# An antibody Fv against an actinomycete carrier domain

The surface this antibody Fv covers, on a carrier domain-containing protein from Actinomycetes, is a patch of helices and loops where hydrophobic side chains lie among charged and small polar ones.

Target sequence: MSELTDTTASPVPSVPQEPAKDLVVEYLLAKRPELGTIDPDYDLIDNRVLDSLGFVNFLYVLEEQTGREIALEEVSPEDFRTLRRIRARFFDGE

Starting Fv: VH: QVQLQESGPGLVKPSQTLSLTCSFSGFSLFIDGAGIGWIRQPSGKGLEWLAYIDFLGLKQYNPSLKSRLTISKDTSKNQVSLKITSVTAADTAVYFCARAIELYYDYWGQGTLVTVSS VL: DIQMTQSTSSLSASVGDRVTITCRASQRIDGRLAWYQQKPGKAVKLLIYYASNLQSGVPSRFSGSGSGTDYTLTISSLQQEDFATYFCQQFNLEGSTFGQGTKLEIK

The predicted pose of the binder on its target:
Amino acid sequence: MSELTDTTASPVPSVPQEPAKDLVVEYLLAKRPELGTIDPDYDLIDNRVLDSLGFVNFLYVLEEQTGREIALEEVSPEDFRTLRRIRARFFDGE
Amino acid sequence: QVQLQESGPGLVKPSQTLSLTCSFSGFSLFIDGAGIGWIRQPSGKGLEWLAYIDFLGLKQYNPSLKSRLTISKDTSKNQVSLKITSVTAADTAVYFCARAIELYYDYWGQGTLVTVSS
Amino acid sequence: DIQMTQSTSSLSASVGDRVTITCRASQRIDGRLAWYQQKPGKAVKLLIYYASNLQSGVPSRFSGSGSGTDYTLTISSLQQEDFATYFCQQFNLEGSTFGQGTKLEIK
């Protein structure tokens, strides 16, 4: 019965991670799947990827990915214009 | 409490650019998810929608006037501006700014009269 | 572009009357319509949004209805302060259009 290869010594070299990745990018591509990828400098607002109807939902996605509550009085629309700006303002390493 | 106030030049000569400013208080475009629209009314006539800008800076323009209109948010907080180029007597009207949360206008300014005359 | 037509430019009525004002869109607008009241010397006032929703602070004698292209504003029992001009507005993500207005006058 070798199914119990039992070395419970955990083989955890690298964590198989969930691709914790990019809930923000997944959300944006779900709205505009034809983009395939999103250039970090692509204007999300002028190209209507972010608009007033979807903005609250986008904030929830961003808060889920970063683990932080966003205080709207401390940000402006320019903070959301591109992925580069979003990552610089809200992601670790800001 | 929500307030909007239009300011403009009163009198403008034909062919010049008309510049209007909407100063508002009691709300924030971004925090409240609000936008500002411009509507005009020539004397004794109906309302004509001109332009709208939302809290993200996305813009809408009356298509028959679009080539002459520019709406913008002032870098100073709580102001929205409208410019109308190459004015004629047909641009003589009372100009209103108004707040919208969902593209209908729940608070309006009192209006400012602009007369185009040589 | 969407045109809004208020076919009646003025309407005479007496206090206590039931009044109906109509607005027709040149194409379907799916209830994206608002009604406004304008009186001389006063700010324009929103009455109805999304065709049938009463704005806060507006008396319950005002109501809105309609669908597709045909919409109405109804005042169930006209009061002295209701003599004014009434405008409909369609709105969408690409722009907005007002009707020409209907002036409600004392008979």

Binder residues carry H: or L: for the heavy or light chain and are numbered sequentially along each chain; unprefixed residues are the target's. Every gain, loss or tie described here, like every structure, is estimated by computation and has not been measured.

At the start, H:Phe30 in CDR-H1 lies against a largely nonpolar surface formed by Phe55, Leu72, Val75, Ser76, Pro77 and Phe80, while H:Ile31 meets Glu73. In CDR-H2, H:Phe55, H:Leu56 and H:Leu58 together cover Ile45, Arg48, Asp51, Ser52 and Phe55. In CDR-L3, L:Leu93 rests on Leu53. Each step mutates the current lead, the best design so far.

## 1. H:Phe30Tyr + H:Leu56Met + L:Leu93Asn

This variant scores far below the starting design and is dropped. All three original side chains make nonpolar contacts, but the variant cannot be placed reliably, so its contacts are unknown. Bringing a hydroxyl and an amide to hydrophobic surfaces may be costly, though no single mutation can be blamed.

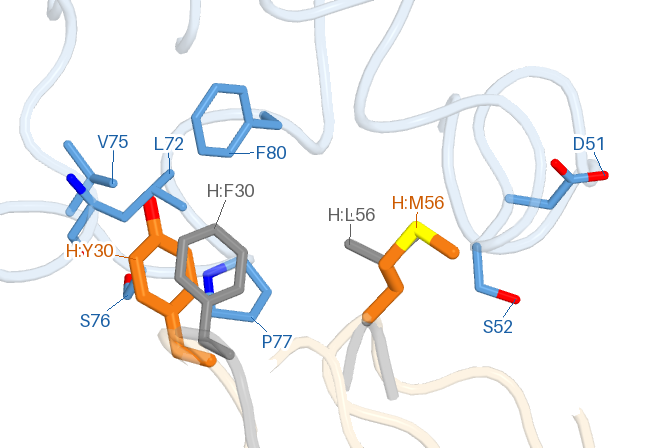
H:Phe30Tyr and H:Leu56Met laid onto the earlier pose near Asp51, Leu72 and Phe80, with old side chains gray, new ones orange and target residues blue. Each close-up shows one of several predicted models, with close polar atoms joined by dashes; the text goes by what most predictions agree on, which may be fewer bonds.

## 2. H:Leu56Phe + H:Leu58Ile

Predicted binding is improved, and both mutations are kept. The larger H:Phe56 retains Ile45, Asp51 and Phe55 and also reaches Leu50 and Pro77. H:Ile58 holds Ile45 and Arg48 but releases Asp51. Elsewhere, H:Asp54 gains a hydrogen bond to Ser52, and H:Glu102 in CDR-H3 meets Leu53. The broader coverage plausibly accounts for the gain.

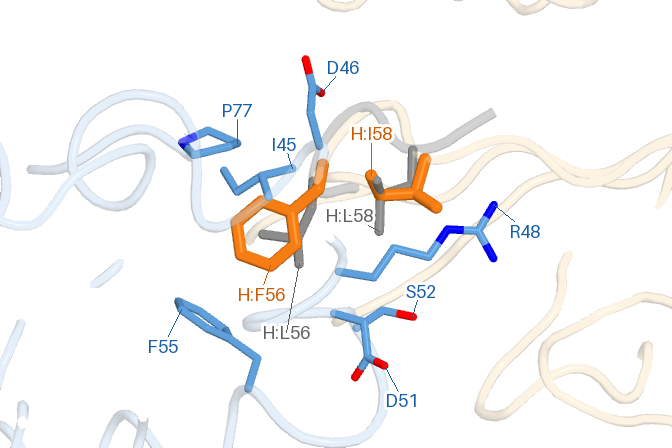
H:Leu56Phe and H:Leu58Ile with Ile45, Arg48, Asp51, Phe55 and Pro77.

## 3. H:Gly33Leu + H:Phe56Leu + L:Glu94Asp

The modelled interaction gets stronger, making this the current lead. Where glycine makes no lasting contact, H:Leu33 in CDR-H1 reaches Phe55 and Leu72. The restored H:Leu56 gives up Pro77, and L:Asp94 grazes Arg48. H:Ile58 and L:Leu93 pick up Asp51, while the H:Asp54 hydrogen bond disappears. Extra hydrophobic burial by H:Leu33 is a likely explanation, although it is not isolated.

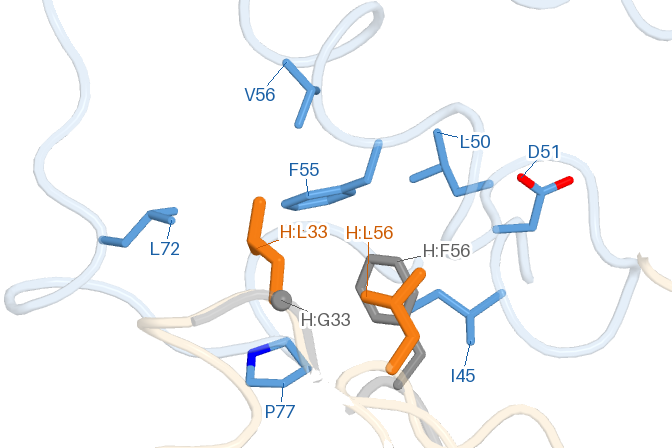
H:Gly33Leu and H:Phe56Leu with Ile45, Phe55, Leu72 and Pro77.

## 4. H:Leu33Gly + H:Phe55Met

Predicted binding is sharply reduced, so the lead stands. Glycine forfeits the contacts with Phe55 and Leu72. H:Met55 still meets Ser52 and Phe55, but with a flexible chain in place of a flat ring. CDR-H3 also loses Leu53, and L:Leu93 loses Asp51. Either mutation could loosen the fit around the target's Phe55.

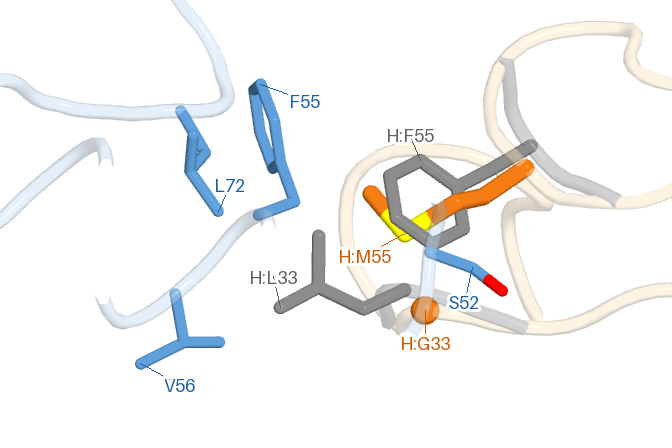
H:Leu33Gly and H:Phe55Met with Ser52, Phe55, Val56 and Leu72.

## 5. H:Ser28Leu + H:Ile31Val

The pair scores above the current lead and replaces it. In CDR-H1, neither serine nor leucine at H:28 engages the target steadily, and H:Val31 lies against Glu73 just as isoleucine does. The contacts do not explain this gain.

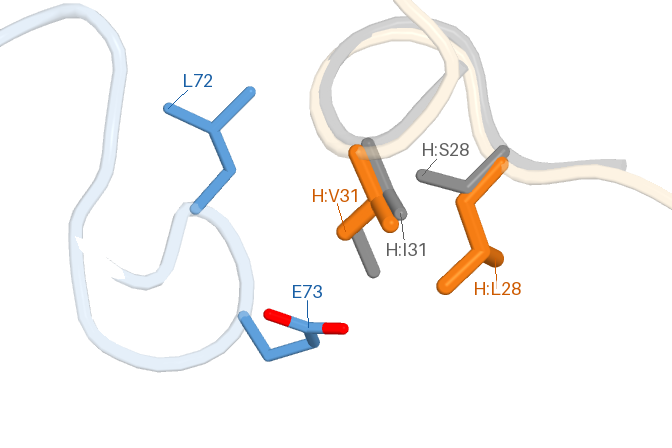
H:Ser28Leu and H:Ile31Val with Leu72 and Glu73.

## 6. H:Val31Thr + L:Asp30Asn

The modelled interaction gets weaker, and neither mutation is kept. Threonine, shaped like valine but bearing a hydroxyl, still meets Glu73. Position L:30 in CDR-L1 has no stable contact either way. A hydrogen bond that the lead makes from the L:Leu93 backbone to Arg48 is lost, which may contribute, as may the added polarity at H:31.

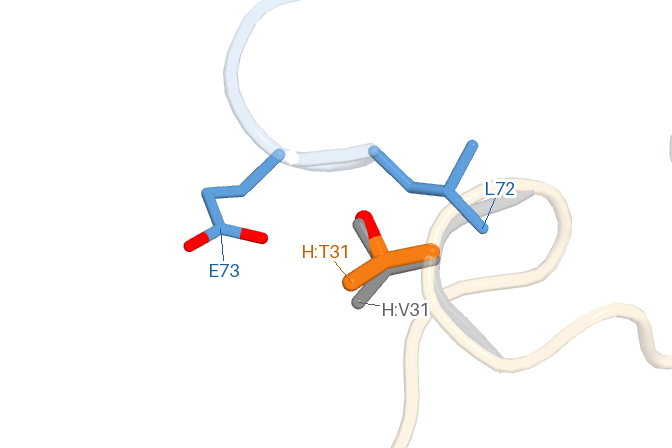
H:Val31Thr with Leu72 and Glu73.

## 7. H:Asp32Asn + L:Asp30Asn

Predicted binding is essentially unchanged, and the lead stays. Each mutation removes a negative charge from a loop position without lasting target contact. Because L:Asp30Asn appears harmless here, H:Val31Thr becomes the likelier cause of the loss in step 6.

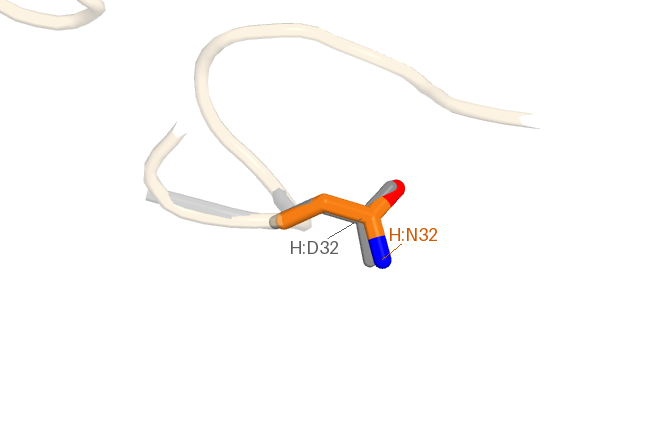
H:Asp32Asn, with no target residue near enough to draw.

## 8. H:Phe30Trp + L:Leu93Gln

This variant scores above the current lead and is carried forward. H:Trp30 covers the same residues as phenylalanine and adds hydrogen bonding to the backbone of Leu72 and Val75. Its indole offers both a broad nonpolar face and an NH donor, which probably suits this site. H:Tyr52 also gains a hydrogen bond to Ser52.

Meanwhile, L:Gln93 only brushes Asp51 and Leu53 and loses the backbone bond to Arg48; H:Asp54 eases away from Ser52, and H:Leu56 from Leu50. The contacts point toward tryptophan as the source of the gain, but the mutations are not tested separately.

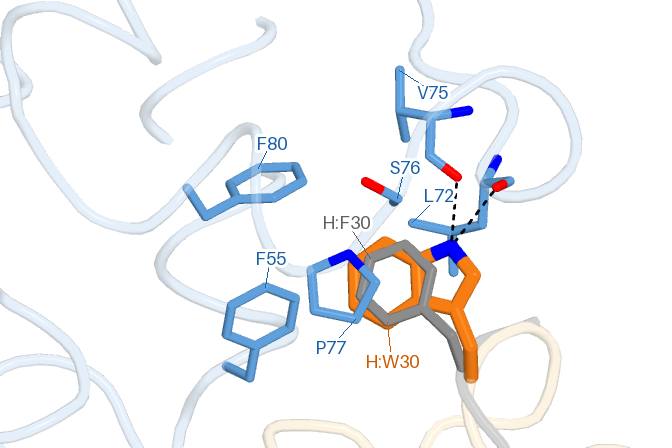
H:Phe30Trp with Phe55, Leu72, Val75, Ser76, Pro77 and Phe80.

## 9. H:Asp54Ser + L:Gln93Trp

Predicted binding is reduced, and the variant is set aside. H:Ser54 in CDR-H2 skims Ser52 much as aspartate does, while L:Trp93 sits more firmly on Leu53 than glutamine but no longer brushes Asp51. These contacts offer no clear reason for the decline.

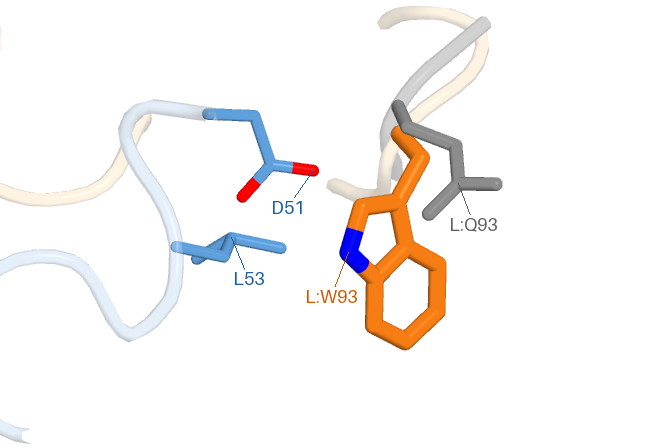
L:Gln93Trp with Asp51 and Leu53.

## 10. H:Phe55Pro + L:Asn92Leu + L:Gln93Leu

The modelled interaction gets much weaker, leaving the lead in place. H:Pro55 keeps Ser52 but loses the target's Phe55. Neither new leucine retains the faint CDR-L3 contacts, and H:Leu103 leaves Leu53, although H:Asp54 settles against Ser52. Lost contact between aromatic rings is a plausible cause, and proline may also constrain CDR-H2 unfavorably.

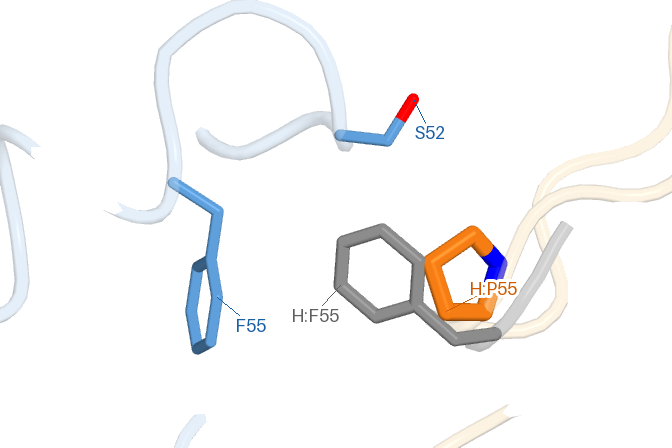
H:Phe55Pro with the target's Ser52 and Phe55.

## 11. H:Trp30Ser + H:Leu56Ile + H:Ile58Leu

The combination scores far below the current lead and is discarded. H:Ser30 meets only Glu73, and the binder shifts: H:Ile56 moves onto Val75 and Phe80, and H:Leu58 reaches Phe55 and Pro77. H:Leu33 trades Phe55 and Leu72 for Val56, and H:Val31 loses Glu73. CDR-H2 seems to slide onto the surface tryptophan vacates without making up for it.

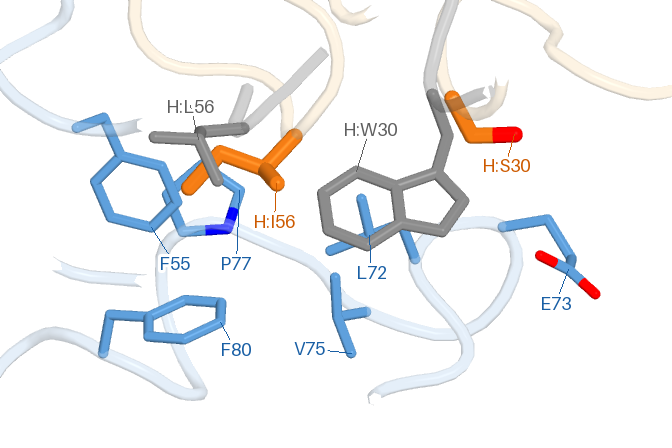
H:Trp30Ser and H:Leu56Ile, with the old binder laid onto the new pose, near Phe55, Glu73, Val75 and Phe80.

## 12. H:Trp30Ser + H:Val31Ile

Predicted binding is greatly reduced; the lead holds. Tryptophan's broad contact and hydrogen bonding shrink to a glancing touch on Leu72. H:Ile31 adds Leu72, and H:Glu102 hydrogen-bonds to the Gly54 backbone, but these do not compensate. Since earlier leads tolerate H:Ile31, the missing ring is probably the main cost.

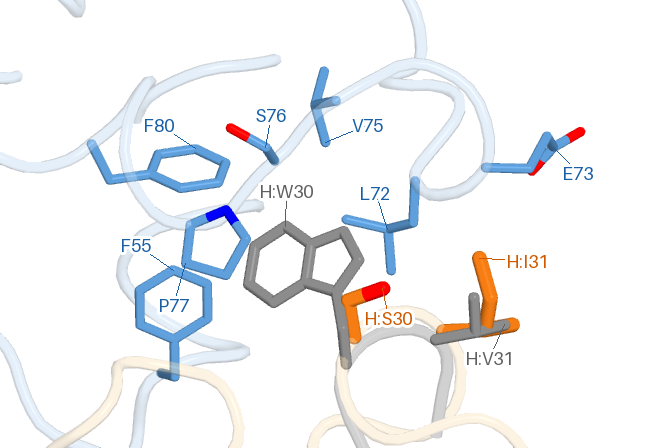
H:Trp30Ser and H:Val31Ile with Phe55, Leu72, Glu73 and Phe80.

## 13. H:Leu33Ile + H:Asp54Glu + H:Phe55Thr

A much weaker modelled interaction rules this variant out. H:Ile33 preserves the contacts with Phe55 and Leu72, H:Glu54 hydrogen-bonds to the Ser52 backbone, and H:Leu56 gains Leu50 and Pro77. H:Thr55, however, abandons Ser52 and Phe55 and merely grazes Pro77. As in steps 4 and 10, a large loss accompanies removal of this ring, suggesting that it matters.

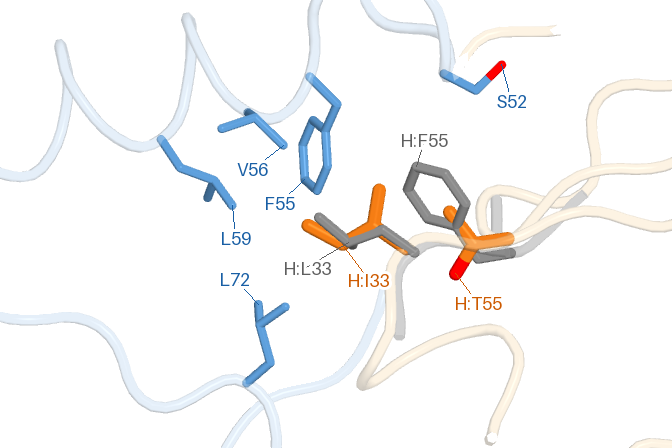
H:Leu33Ile and H:Phe55Thr with Ser52, Phe55, Leu59 and Leu72.

## 14. H:Trp30Ala + H:Val31Ile

This pair scores far below the current lead and is not kept. Of tryptophan's partners, alanine retains only Pro77. H:Ile31 again adds Leu72, and hydrogen bonds form from H:Asp54 to Ser52 and from H:Glu102 to the Gly54 backbone. Nonpolar alanine fares much like serine in step 12, implicating the lost indole more than serine's polarity.

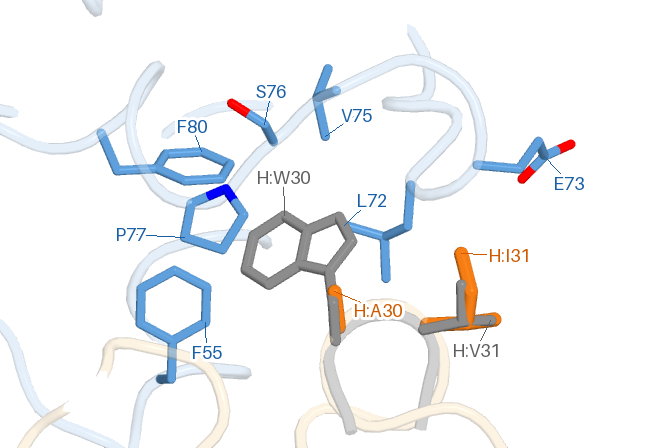
H:Trp30Ala and H:Val31Ile with Leu72, Glu73, Pro77 and Phe80.

## 15. H:Trp30Ser + H:Leu33Asp

Predicted binding is severely reduced, and the lead is retained. Both original side chains cover Phe55 and Leu72; without them, no dependable binding arrangement emerges. Removing the ring while placing a charge beside this hydrophobic surface is presumably unfavorable.

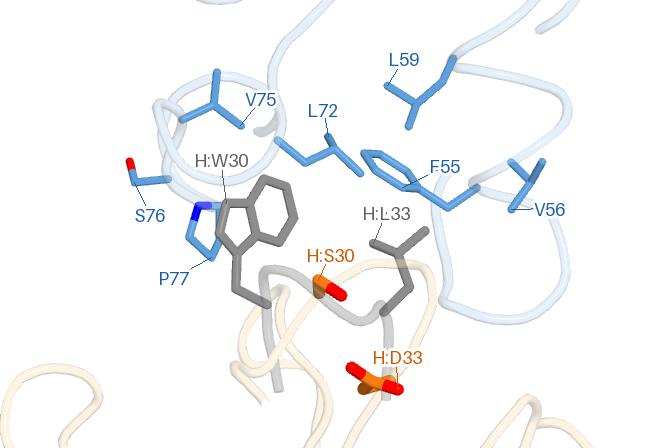
H:Trp30Ser and H:Leu33Asp with Phe55, Val56, Leu72 and Pro77.

## What the target wants from a binder

The best design comes from step 8 and scores far above the start, with a confidently predicted interface. It carries H:Ser28Leu + H:Phe30Trp + H:Ile31Val + H:Gly33Leu + H:Leu58Ile + L:Leu93Gln + L:Glu94Asp.

Final Fv: VH: QVQLQESGPGLVKPSQTLSLTCSFSGFLLWVDLAGIGWIRQPSGKGLEWLAYIDFLGIKQYNPSLKSRLTISKDTSKNQVSLKITSVTAADTAVYFCARAIELYYDYWGQGTLVTVSS VL: DIQMTQSTSSLSASVGDRVTITCRASQRIDGRLAWYQQKPGKAVKLLIYYASNLQSGVPSRFSGSGSGTDYTLTISSLQQEDFATYFCQQFNQDGSTFGQGTKLEIK

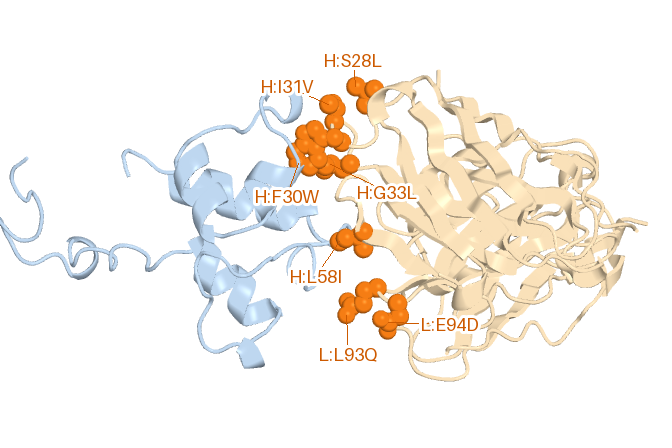
The whole final complex, target pale blue and binder pale orange, with side chains that differ from the start as orange spheres.

The predictions favor a heavy chain that surrounds the target's Phe55 with hydrophobic side chains, though each preference is inferred from combined mutations. H:30 calls for a large aromatic, preferably tryptophan, which also bonds to the target's backbone. Phenylalanine at H:55 and leucine at H:33 complete the cluster. Nonpolar residues at H:56 and H:58 cover Ile45 and Asp51, with support from H:Val31 on Glu73, H:Tyr52 on Ser52 and H:Leu103 on Leu53. The light chain makes little direct contact.

The predictions disfavor small residues at H:30, loss of the ring at H:55, glycine or aspartate at H:33, and probably threonine at H:31. Added hydrogen bonds around Ser52 and Gly54 do not rescue variants that give up either aromatic anchor.